Q: A methionine on one of the target's helices lies amid several of the nanobody's side chains. The target is a maltose/galactoside acetyltransferase domain-containing protein from Gammaproteobacteria, possibly just one domain of it.

Target: MITLLKKMIATLHFYSSKAWVKLLIFCYGAMFQKIGKNVIFNPVNSIFTYANIQLGNHIFIGGKAWFSGEINIGNYVMFGPGVTILGGDHEYKNLEKPMFFVKDNAGRSSAVHIEDDVWVGANVTILKGVRIKRGAIVAAGSLVNKDVEAFEIVGGVPAKVLTQRFNAEDKQIYLTNIMNWEQQNER

Starting nanobody: QVQLQESGGGLVQAGGSLRLSCAASGSISSFNRIGWYRQAPGKLRELVAAIFKYGETVYADSVKGRFTISRDNAKNTVYLQMNSLKAEDTAVYYCNATILTDDGFRLYWGQGTQVTVSS

A model of the two together, with the target as the first chain:
């Protein structure tokens, strides 16, 4: 009797949680400046400056995200949990007063751009003005303070190039196969 | 919506050069990719070269080192510079583009331009 009741409660919790997550994504997703299809994120444990963020199609954002500033994210992008994007800076070269009292009216924010087919590992921090180019991978725990070139794999604090995702031959094969995949997905 | 118009085809002697142009009615900077296919009589249409939204290029093995694809976003035009032409390059060349929409990819084709390489 008690064991069967516990199983029933667990089953109800599972399905109710699935429905609740879908509802949250639907409701919170509308606050983004732009959002494409098939975008998954956790609005309960994440912080977004929604109206300044544009999202393409087919995006997964792990929990405990902190995305602030102007952010443009393309298609087929994956973020591990705990990713922080900081789109702004504070002036630090004022000669007359402490930084706390400097009013940053000039706005030192620069948009962060994340292009298509990018994978950002868990607990990565991305600074203002960074462009992470198509097909790049950012290793977990990295600090990205510079642009990442297409198909690079970068890591570290600050992030540096670790290797390339593809050698030249495999890159051509990949790009050719992606063209075929696109044709098979013609509407 | 999007229209692609090829130009620059014609008759050329083997070893010669031609430059094909593909003019688009919309901004090519928003295309997922744009490029060239060719079809010789009795053969299947085959990829020649393509350039992706972010600048990556691909070439068929048969044209590597001889053909160069490029684009001018301001003129909404993609070019195919064809050097060291061979008789086997004789075909109708078609411009092709792909745009990613929220419900899938759309493909656009031009009408084709004839390239004939004589010995």
């Amino acid at each position: 009797m008690i064991t069967l009741l516990k199983k029933m409660i667990a089953t109800l919790h599972f399905y109710s949680s699935k429905a609740w997550v879908k509802l949250l994504i639907f409701c919170y997703g509308a606050m983004f400046q732009k959002i494409g299809k098939n975008v998954i994120f956790n609005p309960v444990n994440s912080i977004f400056t929604y109206a300044n963020i544009q999202l393409g199609n087919h995006i997964f954002i792990g929990g405990k995200a902190w995305f602030s500033g102007e952010i443009n994210i393309g298609n087929y992008v994956m973020f591990g949990p705990g990713v922080t994007i900081l789109g702004g800076d504070h002036e630090y070269k004022n000669l007359e007063k402490p930084m706390f009292f400097v009013k940053d009216n000039a706005g030192r924010s620069s948009a962060v751009h994340i292009e298509d087919d990018v994978w950002v590992g868990a607990n990565v921090t991305i600074l203002k003005g960074v462009r992470i180019k198509r097909g790049a991978i950012v290793a977990a725990g990295s600090l990205v303070n510079k642009d990442v070139e297409a198909f690079e794999i970068v890591g570290g604090v600050p992030a540096k190039v670790l290797t390339q995702r593809f050698n030249a031959e495999d890159k051509q094969i990949y790009l050719t196969n992606i063209m075929n995949w696109e044709q098979q997905n013609e509407r | 919506q999007v229209q692609l118009q090829e130009s620059g085809g014609g008759l050329v002697q083997a070893g010669g050069s031609l430059r094909l142009s593909c003019a688009a009615s919309g901004s090519i900077s928003s295309f997922n990719r744009i490029g060239w296919y060719r079809q010789a009589p009795g053969k299947l249409r085959e990829l020649v070269a393509a350039i992706f939204k972010y600048g990556e290029t691909v070439y068929a093995d048969s044209v590597k080192g001889r053909f160069t694809i490029s684009r001018d976003n301001a003129k909404n035009t993609v070019y195919l510079q064809m050097n060291s032409l061979k008789a086997e390059d004789t075909a109708v060349y078609y411009c092709n583009a792909t745009i990613l929409t929220d419900d899938g990819f759309r493909l656009y084709w031009g009408q084709g331009t004839q390239v004939t390489v004589s010995s």

How do they meet?

A: Everything said here about structure and binding is computed, not measured. Numbering runs sequentially along each chain, with no antibody scheme. That methionine, the target's M179, meets binder residues R33, Y37, L47, A50 and F52. The binder's CDR2 also reaches the target's D116, R134 and L175, while CDR3 lies along N75 and E182 to R187. Each variant alters the incumbent, the best binder so far, and is compared with it.

Q: What about R33T in CDR1 with G104N and F105L in CDR3?

A: R33 rests on the target's M179 and salt-bridges E182, G104 grazes K37, N185 and R187, and F105 contacts W181, E182, N185 and R187. The variant underperforms badly in silico, with no reliable pose. Shrinking two contacting side chains may be responsible, but no single change can be blamed.

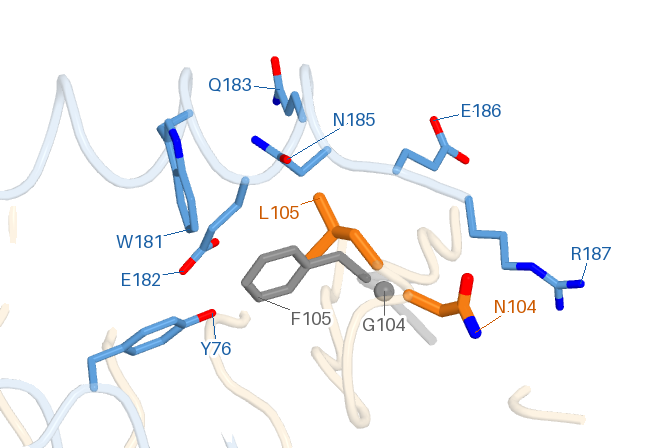
F105L and G104N overlaid on the earlier pose near E182, N185 and R187, with old side chains gray, new ones orange and target residues blue. Each close-up shows one of several predicted models, with close polar atoms joined by dashes; only those that persist from model to model count as bonds in the text.

Q: And T98S, L100F and L107I, all in CDR3?

A: T98 touches the target's E182, L100 touches N75, and L107 meets Q183 and E186. The trio is predicted to be advantageous and becomes the incumbent. F100 spreads across N57, N75, Y76 and E186, I107 keeps Q183, and S98 has no steady partner. The broader ring may help, though the credit cannot be divided.

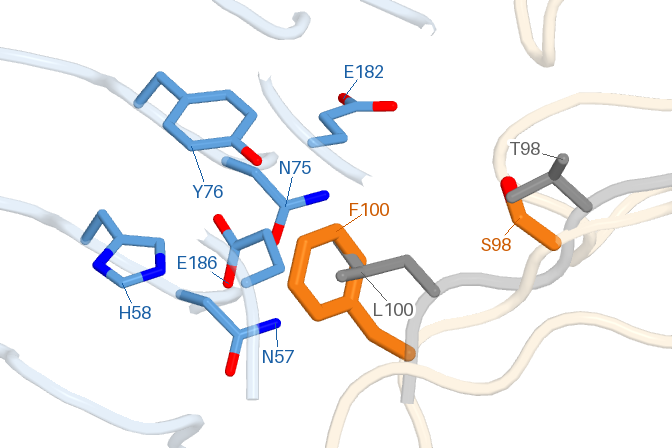
L100F and T98S beside the target's N57, N75, Y76 and E182.

Q: What does F100I do?

A: It replaces the ring lying across that N75 patch. The modelled interaction is about unchanged, and F100 stays. I100 reaches only N75 and Y76, while the binder's R33 and S98 gain polar bonds to E182. An aromatic ring seems unnecessary here.

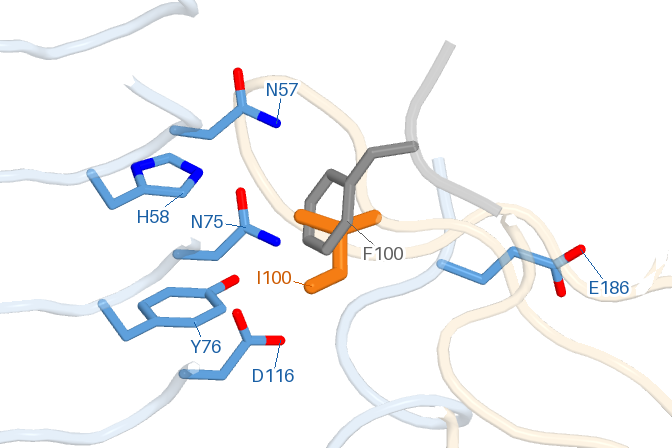
F100I near the target's N57, N75 and Y76.

Q: How does G104K fare?

A: G104 only brushes the target's K37 and R187. Lysine is predicted to be tolerated, without benefit, so glycine remains. K104 lies against R187, and contacts elsewhere are both gained and lost, suggesting a permissive edge position.

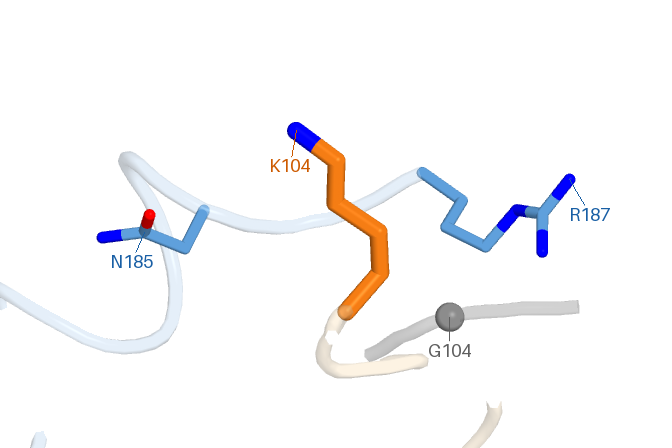
G104K near the target's N185 and R187, with the old binder overlaid on the new pose.

Q: What happens with V58M in CDR2?

A: V58 sits against Q172 and L175 on the target's helix. The modelled interaction gets much weaker. M58 contacts L175, T176 and M179 but loses Q172, so the longer chain may fit poorly despite being hydrophobic.

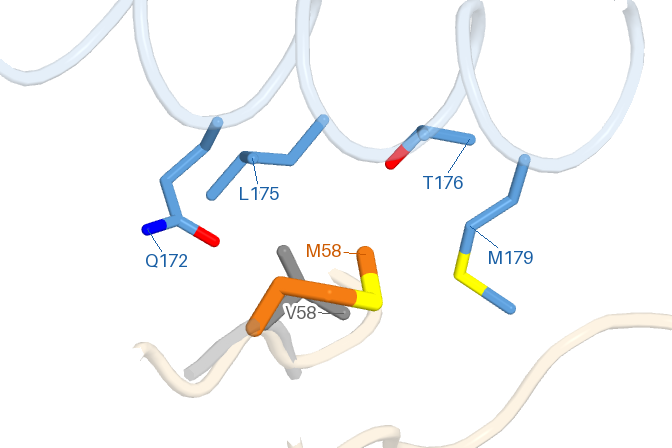
V58M beside the target's Q172, L175, T176 and M179.

Q: And V58S?

A: Starting from the same valine against Q172 and L175, this gives a poorer predicted binder. S58 hydrogen-bonds to the target's T176, which apparently does not repay the lost nonpolar packing.

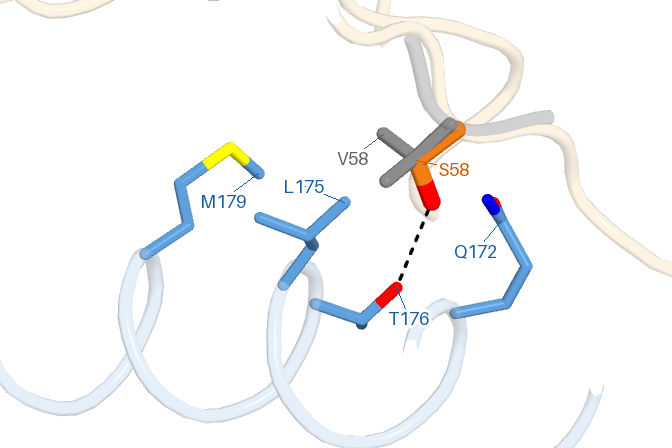
V58S beside the target's Q172, L175 and T176.

Q: Suppose R33G, F52R and V58M come together?

A: R33 touches the target's M179, F52 in CDR2 spans R134, L175 and M179, and V58 meets Q172 and L175. The combination is predicted to be severely damaging, and no dependable pose emerges. Arginine near the target's R134 could be repelled, but V58M is already costly alone.

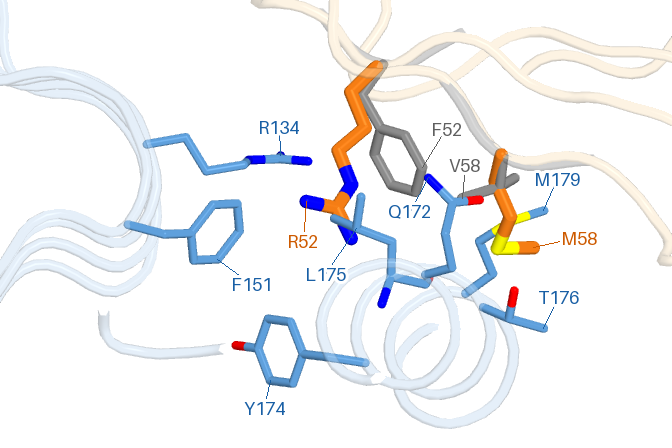
F52R and V58M overlaid on the earlier pose near the target's R134, L175 and M179.

Q: What about K53R in CDR2?

A: K53 has no lasting contact with the target. This variant outperforms the incumbent in silico and replaces it. R53 forms a salt bridge with the target's D116, although the binder's N32 loses its hydrogen bond to E182. Arginine's broad charged tip probably reaches the acid more readily.

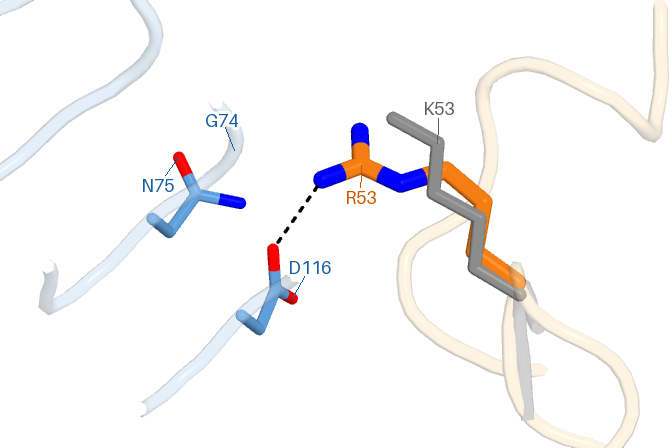
K53R near the target's G74, N75 and D116.

Q: How does S98R turn out?

A: S98 makes only glancing contact with the target's E182. The result is a far poorer predicted binder, without a trustworthy pose. A nearby acid might seem to invite arginine, but there may be too little room.

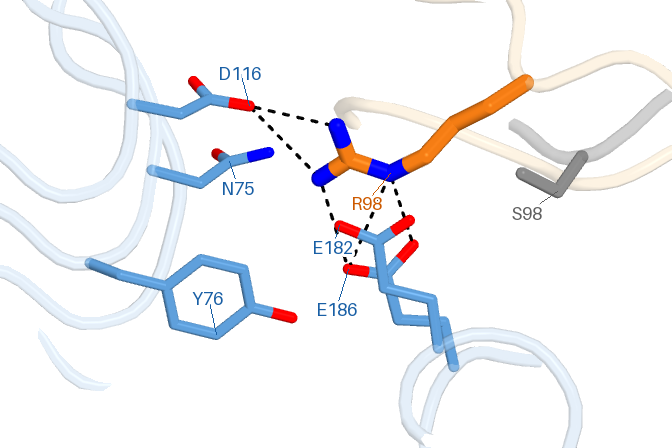
S98R near the target's N75, Y76, E182 and E186.

Q: And V58G?

A: This removes the side chain meeting the target's Q172 and L175. The modelled interaction gets weaker. G58 scarcely reaches the helix, and the binder's Y54 loses its hydrogen bond to D116. New polar contacts with E182 apparently cannot offset the missing packing.

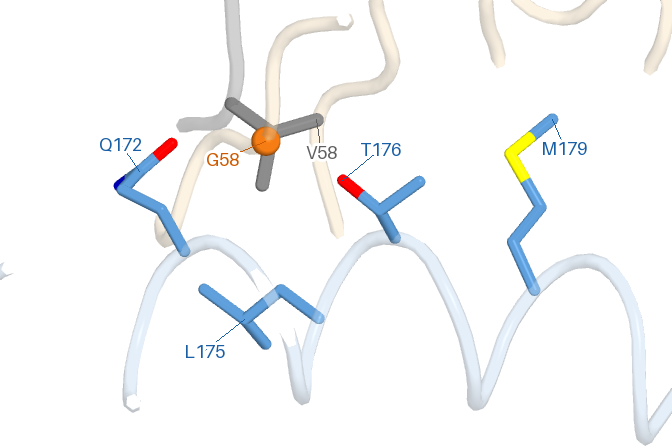
V58G beside the target's Q172, L175 and T176.

Q: What does E56W do in CDR2?

A: E56 lies against the target's R134 and L175, close to the like-charged E115. The variant underperforms by a wide margin in silico and finds no convincing pose. Any relief of repulsion may be outweighed by tryptophan's bulk or by losing an acid beside R134.

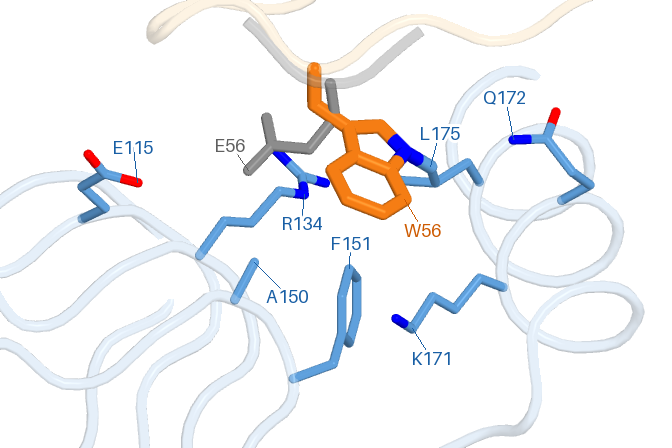
E56W near the target's E115, R134 and L175.

Q: What about S98N?

A: Again the serine just skims the target's E182. Asparagine is predicted to be highly damaging, leaving the pose uncertain. Together with S98R, this suggests tight space or a sensitive loop shape, though the contacts do not settle it.

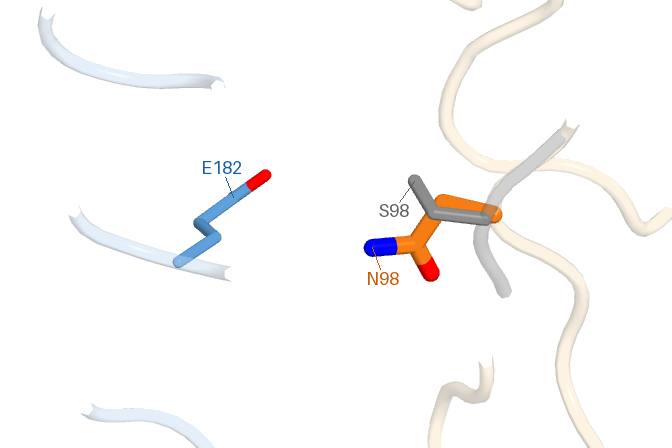
S98N overlaid on the earlier pose near the target's E182.

Q: And F52Q, V58Y and F100S together?

A: F52 covers the target's R134, L175 and M179, V58 meets Q172 and L175, and F100 lies across the N75 patch. The modelled interaction gets far weaker. Q52 and Y58 both miss L175, S100 keeps only a hydrogen bond to N75, and the binder's T57 loses its backbone bond to Q172. Uncovering L175 may matter, but the changes are confounded.

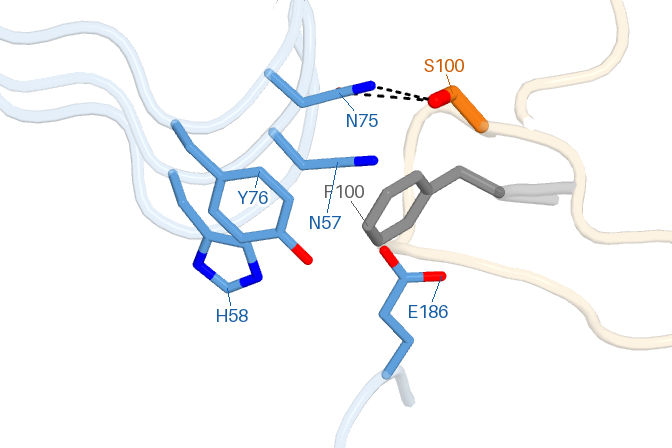
F100S near the target's N57, N75, Y76 and E186.

Q: How does R33W fare?

A: In the incumbent, R33 rests on the target's M179 without its original salt bridge. Tryptophan makes a better predicted binder and is carried forward. W33 covers M179 and Q183 and hydrogen-bonds to E182, as the binder's N32 does once more. The indole plausibly suits this spot by combining a broad nonpolar face with a hydrogen-bond donor.

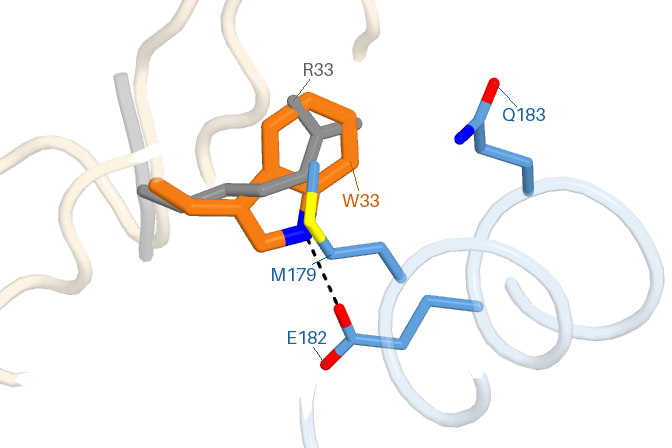
R33W beside the target's M179, E182 and Q183.

Q: What happens with F105K?

A: F105 lies against the target's E182 and E186. The variant strongly underperforms in silico. K105 touches both acids and hydrogen-bonds to the N185 backbone but forms no salt bridge, while the binder's V58 and Y59 lose Q172. The ring's shape may matter more than complementary charge.

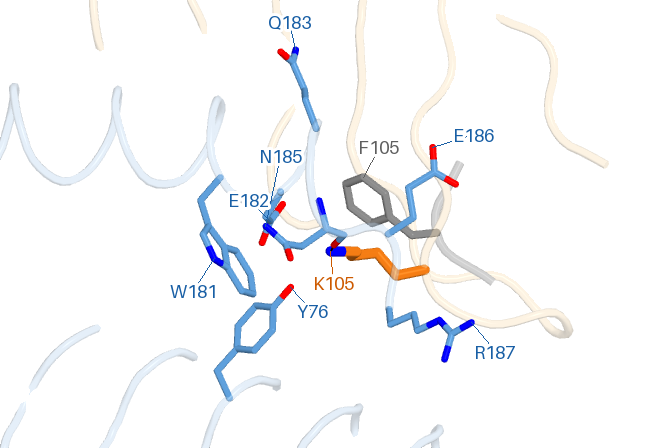
F105K near the target's E182, N185 and E186.

Q: And V58N?

A: Valine again starts against the target's Q172 and L175. The change is predicted to be very damaging, and no credible pose results. A polar amide probably makes a poor neighbor for leucine, consistent with a preference for a compact nonpolar group.

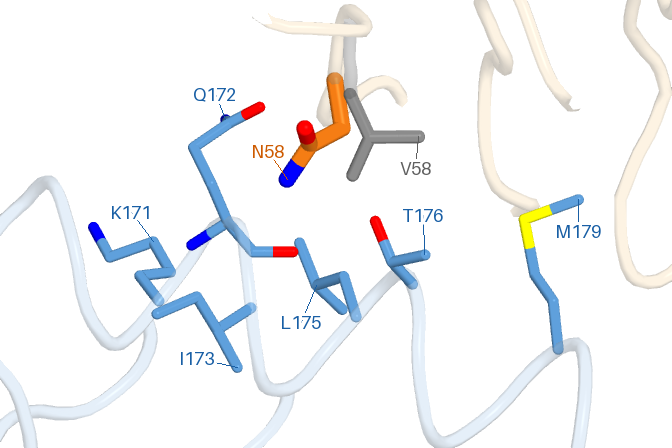
V58N overlaid on the earlier pose near the target's Q172, L175 and T176.

Q: Which design is best overall?

A: The one carrying R33W, K53R, T98S, L100F and L107I. It is a far better predicted binder than the starting nanobody, with a confidently modelled interface, although the R53 salt bridge is not among its steady contacts.

Final nanobody: QVQLQESGGGLVQAGGSLRLSCAASGSISSFNWIGWYRQAPGKLRELVAAIFRYGETVYADSVKGRFTISRDNAKNTVYLQMNSLKAEDTAVYYCNASIFTDDGFRIYWGQGTQVTVSS

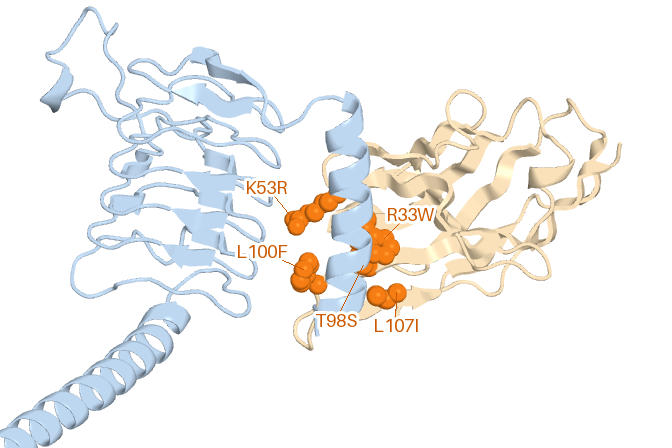
The whole final complex, with the target pale blue, the binder pale orange and side chains differing from the start as orange spheres.

Q: What does this target want from a binder?

A: The predictions favor nonpolar cover over the target's L175 and M179, supplied by the binder's W33, L47, A50, F52 and V58. Hydrogen bonds surround it: binder N32 and W33 to target E182, Y37 to Q183, Y54 to D116, and the T57 and Y59 backbones to Q172.

On the binder, they favor tryptophan at 33, arginine at 53, compact valine at 58, a small residue at 98 and phenylalanine at 105. Position 100 accepts phenylalanine or isoleucine, and 104 tolerates lysine. They disfavor tryptophan at 56, arginine or asparagine at 98, lysine at 105, and longer, smaller or polar replacements at 58. A nearby target acid is not, by itself, a reason to add positive charge.